# Fitting a helical minibinder to a putative pre-16S rRNA nuclease

A surface that mixes hydrocarbon with charge poses a chemical problem. Covering nonpolar side chains is favorable, but the polar groups beside them lose water as they are covered and need new partners. Our target, a putative pre-16S rRNA nuclease from a Gammaproteobacteria bacterium, presents such a surface.

The target sequence is: MGAMSFDFGMSHIGVATIELTTSSVQPTTTIKAKKGRPSIEQLDLLLNTWKPTQLIVGLPLNMDDSESPMSKASRKFGKFLERRFSLPVHFVDERLTTIESKSRTSNAHSDHAIAACAIGESWLHELCVDKDRGGRDS

The starting minibinder, 93 residues long, is: SPEMDMLMAYLRGLVGIQMSIKRIRRTGDYTKEEVDRLYSEADNLVVSMKKDLKALQAIKEKSQAVLDAISILHKFIAIAEMLMKALIKLRNN

Computed backbone of the complex, before any changes:
């Protein structure tokens, strides 16, 4: 049972896979985008290969919680994913703004996939907060 | 790969500190002791990452995995140092 997280960018979209049973996140790939439009071929192959049950998209909001141009584009990407694959899409606040902005100017494939891992790890933290932190688990 | 395993361990540490700072900023609910602990965690990550970076840089013939890890460690160190700076501001309030 798995999830897939995305670091949306106008030229590249980083992808990580999340194994829910082990709470492990792995960088998977970076797919190409053209002015924010993802390669449909790469995306279809990716989803058909991994068959995730839910999708996670990072939101690079402004520090005052308002939408940025990139966060609006990320929401549009998430809506596209939901429509094309009929899977639930969750959004995660990814505001490490200064470093993230510098990373978005990098074209290194591993940088984008690692950013998707950070989004996946953040989502897992949110799931853990929803669980009883004081509970016992044998 | 051993390079990726190292990077993922550091990433988990950085994300944990980031999420704690985010919660503190949103809620205002924290102690100076908690902020000092988070700062120490971030500092320990920087020290550890700098040691690993030095070791990778000393490799004579570098694979692509090693080159990528060097690049990513530089970014992780910058992130950790930014988190430490944010924690200093919280501590000094």
């Amino acid at each position: 049972m798995g999830a897939m997280s995305f670091d949306f960018g106008m030229s590249h979209i980083g992808v990580a896979t999340i194994e829910l049973t082990t709470s492990s996140v792995q960088p998977t790939t970076t797919i190409k985008a053209k002015k924010g439009r993802p390669s449909i071929e790469q995306l279809d192959l990716l989803l058909n290969t991994w068959k995730p049950t839910q999708l996670i998209v990072g939101l690079p909001l402004n520090m005052d919680d308002s939408e940025s141009p990139m966060s609006k584009a990320s929401r549009k990407f998430g809506k596209f994913l939901e429509r094309r694959f009929s899977l639930p899409v969750h959004f995660v606040d990814e505001r490490l703004t200064t470093i993230e902005s510098k990373s978005r100017t990098s074209n290194a494939h591993s940088d984008h996939a690692i950013a998707a891992c950070a989004i996946g790890e953040s989502w897992l933290h949110e799931l853990c907060v929803d669980k009883d932190r004081g509970g016992r688990d044998s | 790969s051993p390079e990726m395993d190292m990077l993922m361990a550091y990433l988990r540490g950085l994300v944990g500190i980031q999420m704690s700072i985010k919660r503190i900023r949103r809620t205002g609910d924290y102690t100076k002791e908690e902020v000092d602990r988070l700062y120490s965690e971030a500092d320990n990550l920087v020290v550890s990452m700098k040691k690993d970076l030095k070791a990778l840089q000393a490799i004579k013939e570098k694979s692509q995995a090693v080159l990528d890890a060097i690049s990513i460690l530089h970014k992780f160190i910058a992130i950790a140092e930014m988190l430490m700076k944010a924690l200093i501001k919280l501590r000094n309030n």

Every structure and every effect on binding described here comes from computation, not measurement.

At the start, binder helix 1 lies against target residues including Pro27, Leu96, Cys117, Ala118 and Glu121, while helix 3 meets Leu96, Ile99, Asp111 and Ile114. Each step makes replacements in the parent, the best design so far, and is judged against it.

## 1. Positions 8 and 78

Incorporating arginine in place of Met8 and glycine in place of Ala78 is predicted to reduce affinity sharply. No reliable bound arrangement emerges. Met8 rests on the target's Val25 and Cys117, an unlikely home for a charge, and glycine tends to loosen helices, so either replacement could be responsible. The starting design remains the parent.

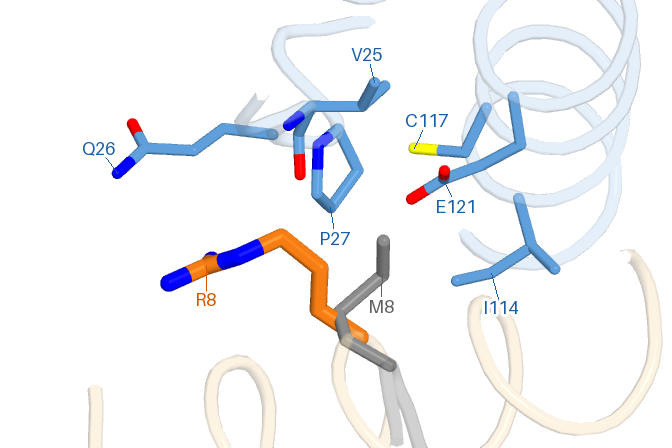
Arginine (orange) in place of Met8 (gray), with target residues in blue, including Val25, Pro27 and Cys117. Only one of the repeated predictions is pictured each time, with dashes for its possible hydrogen bonds; the text follows the consensus of the predictions, so the two can differ.

## 2. Positions 78 and 81

When leucine is put in place of Ala78 and lysine in place of Glu81, predicted binding strengthens. Neither new side chain touches the target steadily, so their contacts do not explain the gain. Elsewhere, binder Asp68 gains a hydrogen bond to target Ser110, and binder Lys75 settles against target Glu100, suggesting an indirect effect. Both replacements carry forward.

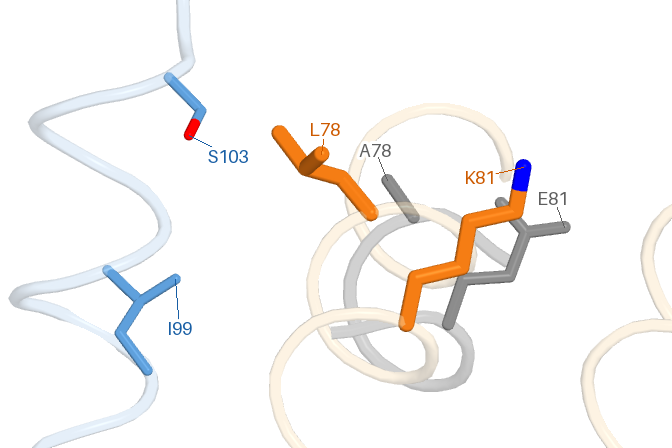
Leucine in place of Ala78 and lysine in place of Glu81, with target Ile99 and Ser103.

## 3. Positions 8 and 18

It would seem that leucine in place of Met8 and asparagine in place of Gln18 leave computed affinity higher. Leu8 keeps the target's Cys117 and trades Val25 for Pro27, while Asn18 stays against target Leu96. The shorter side chains may fit more neatly, although the hydrogen bond to target Ser110 disappears and binder Ile72 eases off target Ile114. The pair shares the credit, and this design becomes the parent.

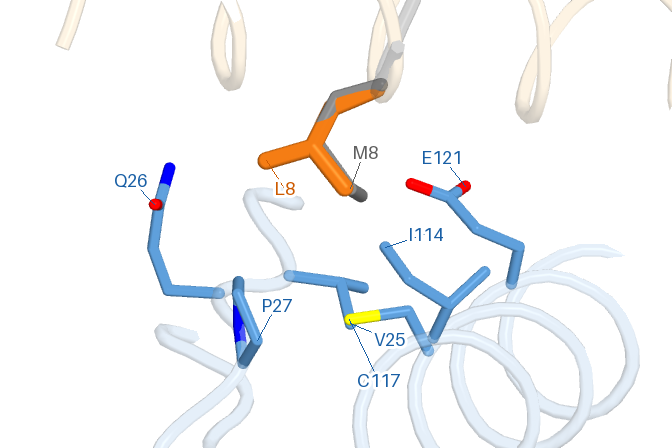
Leucine in place of Met8, with target Val25, Pro27 and Cys117.

## 4. Positions 8, 18 and 78

Methionine in place of Leu8, glutamine in place of Asn18 and proline in place of Leu78 make the modelled design bind far worse. Met8 and Gln18 find their earlier partners and Pro78 has no lasting contact, but the binder shifts. Beyond undoing step 3, this design probably distorts helix 3, since proline cannot donate a backbone hydrogen bond. The parent stays.

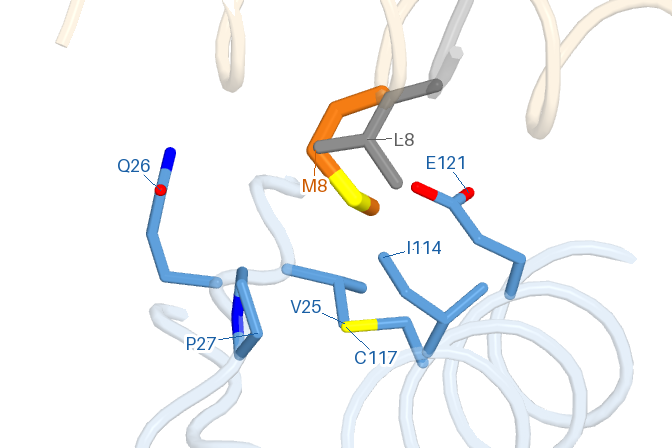
Methionine in place of Leu8, with target Val25, Pro27 and Cys117.

## 5. Positions 11, 12 and 22

Swap in phenylalanine for Leu11, histidine for Arg12 and asparagine for Lys22, and the predicted binding ends up much weaker. The binder's placement becomes uncertain. In the parent, Leu11 covers target Cys117 and Ala118, while Arg12 and Lys22 form salt bridges to target Glu121 and Asp93. Crowding and lost charge are both plausible causes. Nothing is kept.

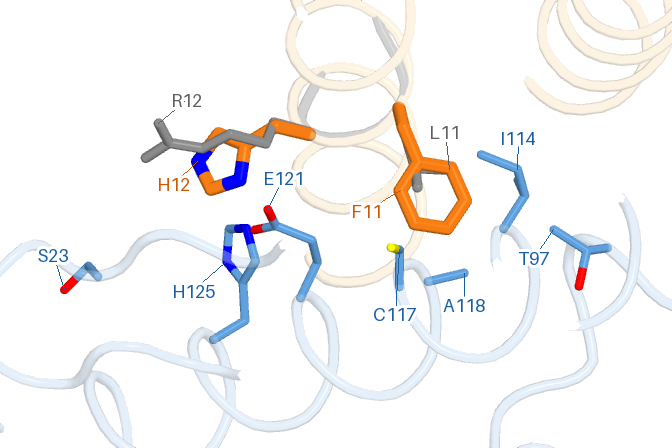
Phenylalanine in place of Leu11 and histidine in place of Arg12, overlaid on the parent's pose, with target Cys117, Ala118 and Glu121.

## 6. Positions 76 and 82

Incorporating tyrosine in place of Phe76 and leucine in place of Met82 is expected to reduce affinity greatly. Phe76 lies against target Ile114, which Tyr76 only grazes, whereas Leu82 preserves contact with target Ile99. The added hydroxyl may suit this nonpolar spot poorly, though it is not tested alone. Binder Arg12 gains a hydrogen bond to the backbone of target Ser23, but the parent stands.

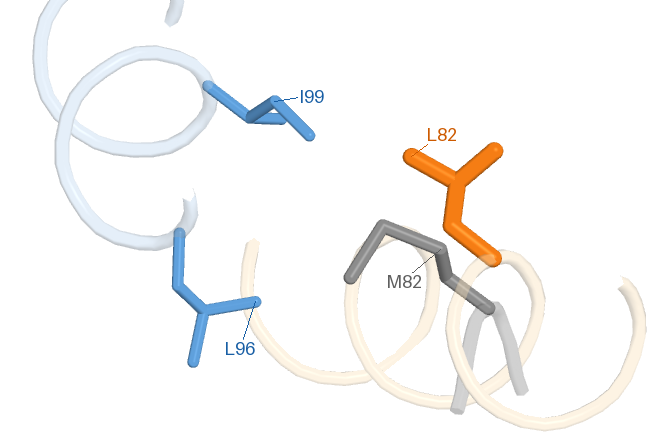
Leucine in place of Met82, with target Leu96 and Ile99.

## 7. Positions 12 and 82

When methionine goes in place of Arg12 and leucine in place of Met82, modelled binding weakens severely. The complex cannot be predicted with confidence. Methionine cannot reproduce the salt bridge to target Glu121, a likely cost, but Leu82 also appears in step 6 and may contribute. Both are dropped.

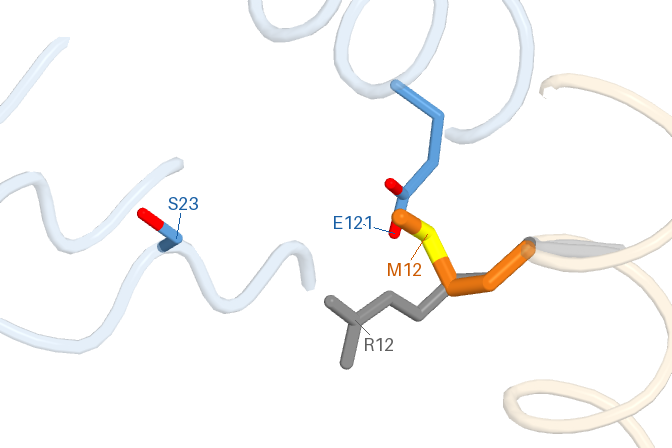
Methionine in place of Arg12, overlaid on the parent's pose, with target Ser23 and Glu121.

## 8. Positions 8 and 15

Glutamine in place of Leu8 and serine in place of Val15 appear to leave predicted affinity far lower. No dependable pose results. Leu8 normally covers target Pro27 and Cys117, and Val15 sits against target Ala118, Glu121 and Ser122. Polar groups here probably give up water without adequate compensation. The parent is unchanged.

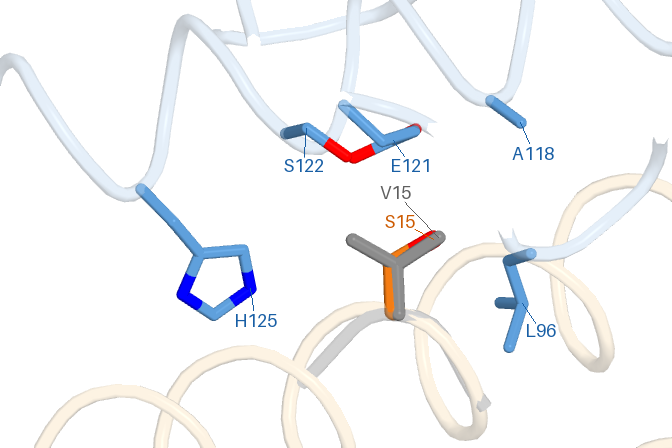
Serine in place of Val15, overlaid on the parent's pose, with target Ala118, Glu121 and Ser122.

## 9. Positions 19 and 79

Glutamine in place of Met19 and aspartate in place of Ile79 make the design bind much worse in the prediction. Position 79 leaves target Leu96 and hydrogen-bonds to the side chain and backbone of target Thr98. Gln19 loses target Glu126, and binder Met82 loses target Ile99. The new bonds perhaps fail to repay the lost packing and the dehydration of a carboxylate. Neither replacement survives.

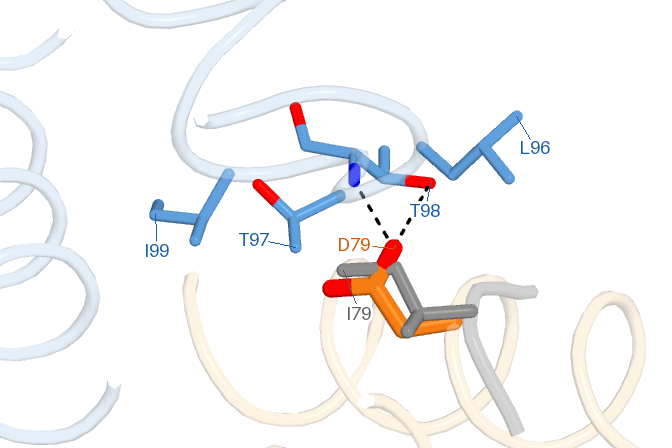
Aspartate in place of Ile79, with target Leu96, Thr97, Thr98 and Ile99.

## 10. Positions 22 and 75

Swap in asparagine for both Lys22 and Lys75, and the result is expected to be a far weaker binder. The lysines form salt bridges to target Asp93 and Asp111, respectively. Asn22 finds no steady partner and Asn75 merely brushes Asp111, suggesting that reach and charge matter at one or both positions. The lysines stay.

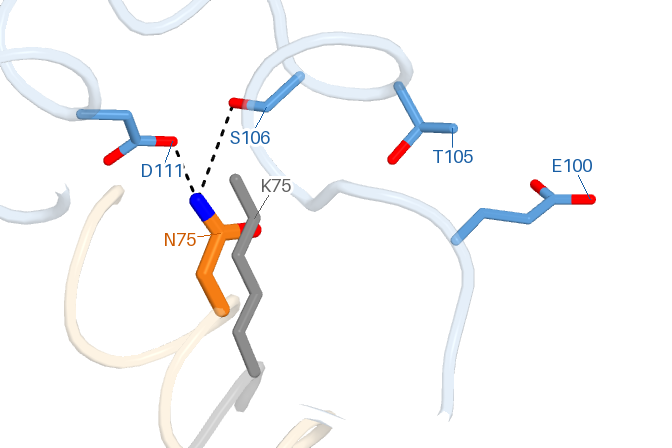
Asparagine in place of Lys75, with target Glu100 and Asp111.

## 11. Positions 15, 22 and 75

Incorporating serine in place of Val15, histidine in place of Lys22 and tyrosine in place of Lys75 cuts computed affinity steeply. The bound structure is too uncertain to read. Removing both lysine salt bridges echoes step 10, and losing valine's nonpolar packing may add to the damage. We keep the parent.

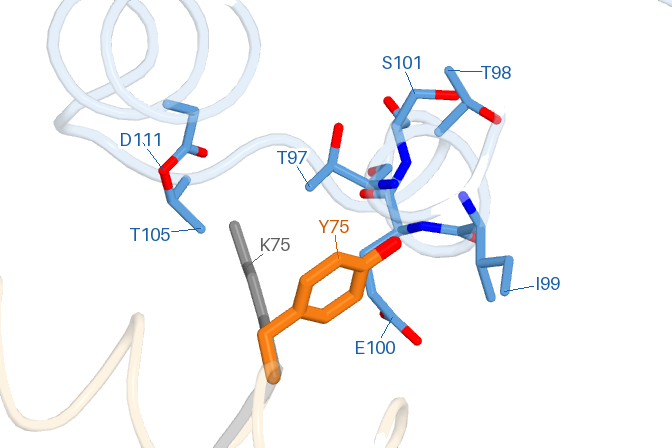
Tyrosine in place of Lys75, overlaid on the parent's pose, with target Glu100 and Asp111.

## 12. Positions 11 and 26

When asparagine stands in place of Leu11 and glutamate in place of Arg26, binding is predicted to weaken greatly. No trustworthy placement is found. Arg26 lies near the like charge of target Arg133, so glutamate looks harmless there. Suspicion falls more on putting a polar amide against target Cys117 and Ala118. Neither replacement is retained.

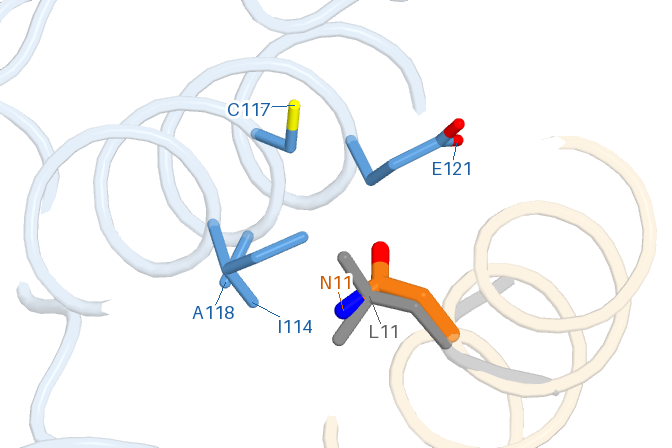
Asparagine in place of Leu11, overlaid on the parent's pose, with target Cys117 and Ala118.

## 13. Positions 12, 76 and 79

It would seem that methionine in place of Arg12, arginine in place of Phe76 and leucine in place of Ile79 leave modelled affinity much lower. Without a credible complex, we reason from the parent: the bridge to target Glu121 goes, a charge faces target Ile114, and the shape against target Leu96 changes. These effects cannot be separated, and the parent remains.

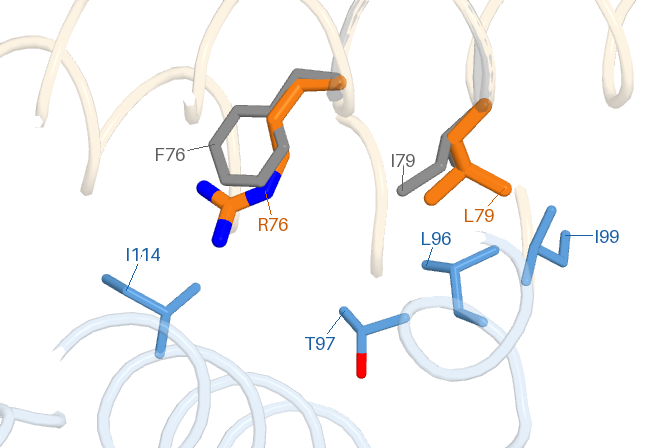
Leucine in place of Ile79 and arginine in place of Phe76, overlaid on the parent's pose, with target Leu96, Ile99 and Ile114.

## 14. Positions 19, 48 and 64

Alanine in place of Met19, lysine in place of Ser48 and glutamate in place of Gln64 make little difference to predicted binding. Ala19 keeps target His125 but gives up Ser122 and Glu126, and the other two positions have no stable contact. Binder Lys22 moves its salt bridge from target Asp93 to Glu126. Methionine's bulk seems dispensable in this setting, but nothing carries forward.

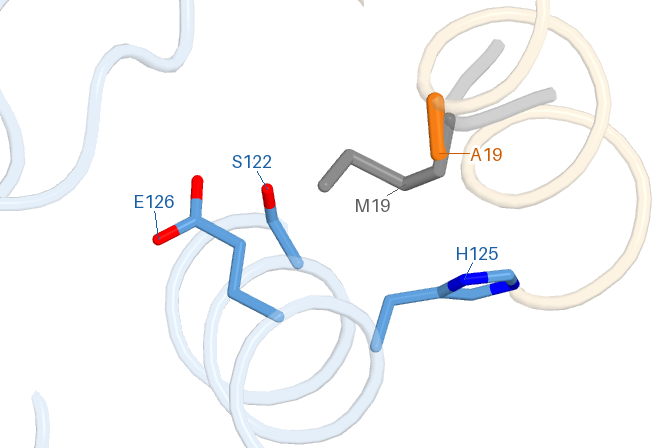
Alanine in place of Met19, with target Ser122, His125 and Glu126.

## 15. Positions 4 and 18

Swap in aspartate for both Met4 and Asn18, and computed binding ends up far weaker. The binder has no well-defined position. Met4 ordinarily covers target Pro27 and Ile114, and Asn18 touches target Leu96. These nonpolar partners probably offer a carboxylate little in exchange for its water. The parent holds.

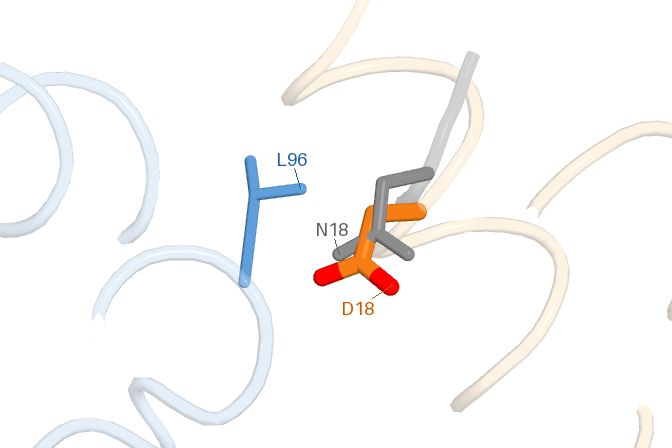
Aspartate in place of Asn18, with target Leu96.

## 16. Positions 26 and 64

Incorporating glutamate in place of Arg26 and leucine in place of Gln64 is not expected to alter affinity appreciably. The like-charge approach to target Arg133 disappears, but Glu26 gains no steady partner. Leu64 skims target His109, and binder Ile72 meets target Ala108. The tolerance of Glu26 points further toward Asn11 as the problem in step 12. The parent is retained.

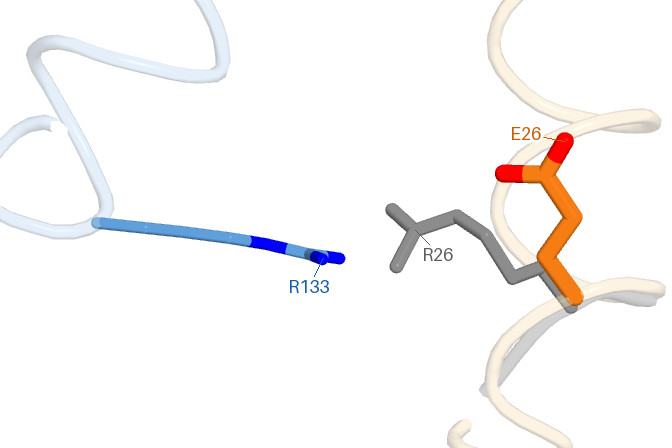
Glutamate in place of Arg26, with target Arg133.

## 17. Positions 19 and 72

When leucine is used in place of Met19 and asparagine in place of Ile72, predicted binding weakens. Leu19 loses target Glu126, but so does the tolerated alanine of step 14. Asn72, like isoleucine, only grazes target Asp111 and Ile114. The contacts leave the decline unexplained, although asparagine's low helix propensity could contribute. Both replacements are discarded.

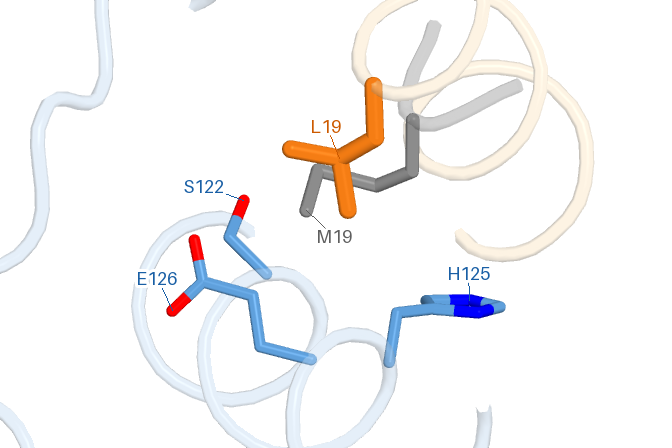
Leucine in place of Met19, with target Ser122, His125 and Glu126.

## 18. Positions 79, 82 and 86

Glutamate in place of both Ile79 and Met82, with arginine in place of Ala86, appears to leave computed affinity higher. The binder shifts, and Glu79 keeps target Leu96 while hydrogen-bonding to the backbone of Thr97, Thr98 and Ile99 and to the Thr98 side chain. Glu82 leaves target Ile99 and just brushes Thr98, while Arg86 adds a hydrogen bond to Thr97. Binder Phe76 now reaches target Ile99, and binder Lys75 meets target Lys102.

Backbone NH groups at the start of a helix welcome a carboxylate, and glutamate may reach them better than the shorter aspartate of step 9. No replacement is isolated here, however, and all three carry forward.

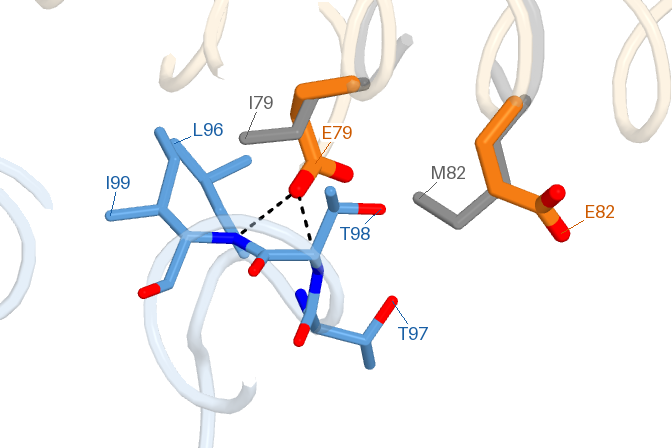
Glutamate in place of Ile79 and Met82, with target Leu96, Thr97, Thr98 and Ile99.

## What the target asks of a binder

The best design comes from step 18 and is predicted to bind far better than the start, with a confidently modelled interface. It carries Leu8, Asn18, Leu78, Glu79, Lys81, Glu82 and Arg86.

Its sequence is: SPEMDMLLAYLRGLVGINMSIKRIRRTGDYTKEEVDRLYSEADNLVVSMKKDLKALQAIKEKSQAVLDAISILHKFILEAKELMKRLIKLRNN

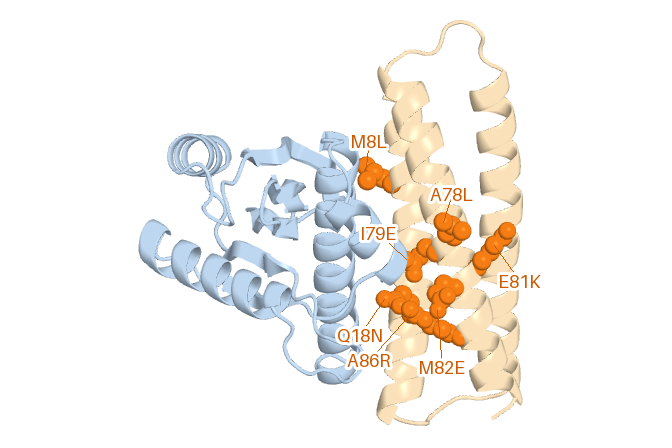
The final complex, with the target pale blue, the binder pale orange and side chains that differ from the start as orange spheres.

Because the replacements come in groups, lessons about single positions are inferences. The predictions favor a nonpolar stripe on binder helix 1, where Met4, Leu8, Leu11 and Val15 cover target Pro27, Leu96, Ile114, Cys117 and Ala118. On helix 3, Phe76 extends this cover across target Ile99 and Ile114.

Around that core, they favor long, positive side chains: binder Arg12 for target Glu121, Lys75 for Asp111, and Lys22 for a nearby carboxylate, finally Glu94. They also favor hydrogen bonds to the target stretch from Arg95 to Ile99, supplied by binder Asn18, Glu79 and Arg86. Binder positions 26, 48 and 64 look more forgiving, and position 19 accepts alanine.

The predictions disfavor designs that put polar or charged groups into the nonpolar stripe or at position 76, remove the salt-bridging side chains, or place proline or glycine at position 78 within helix 3.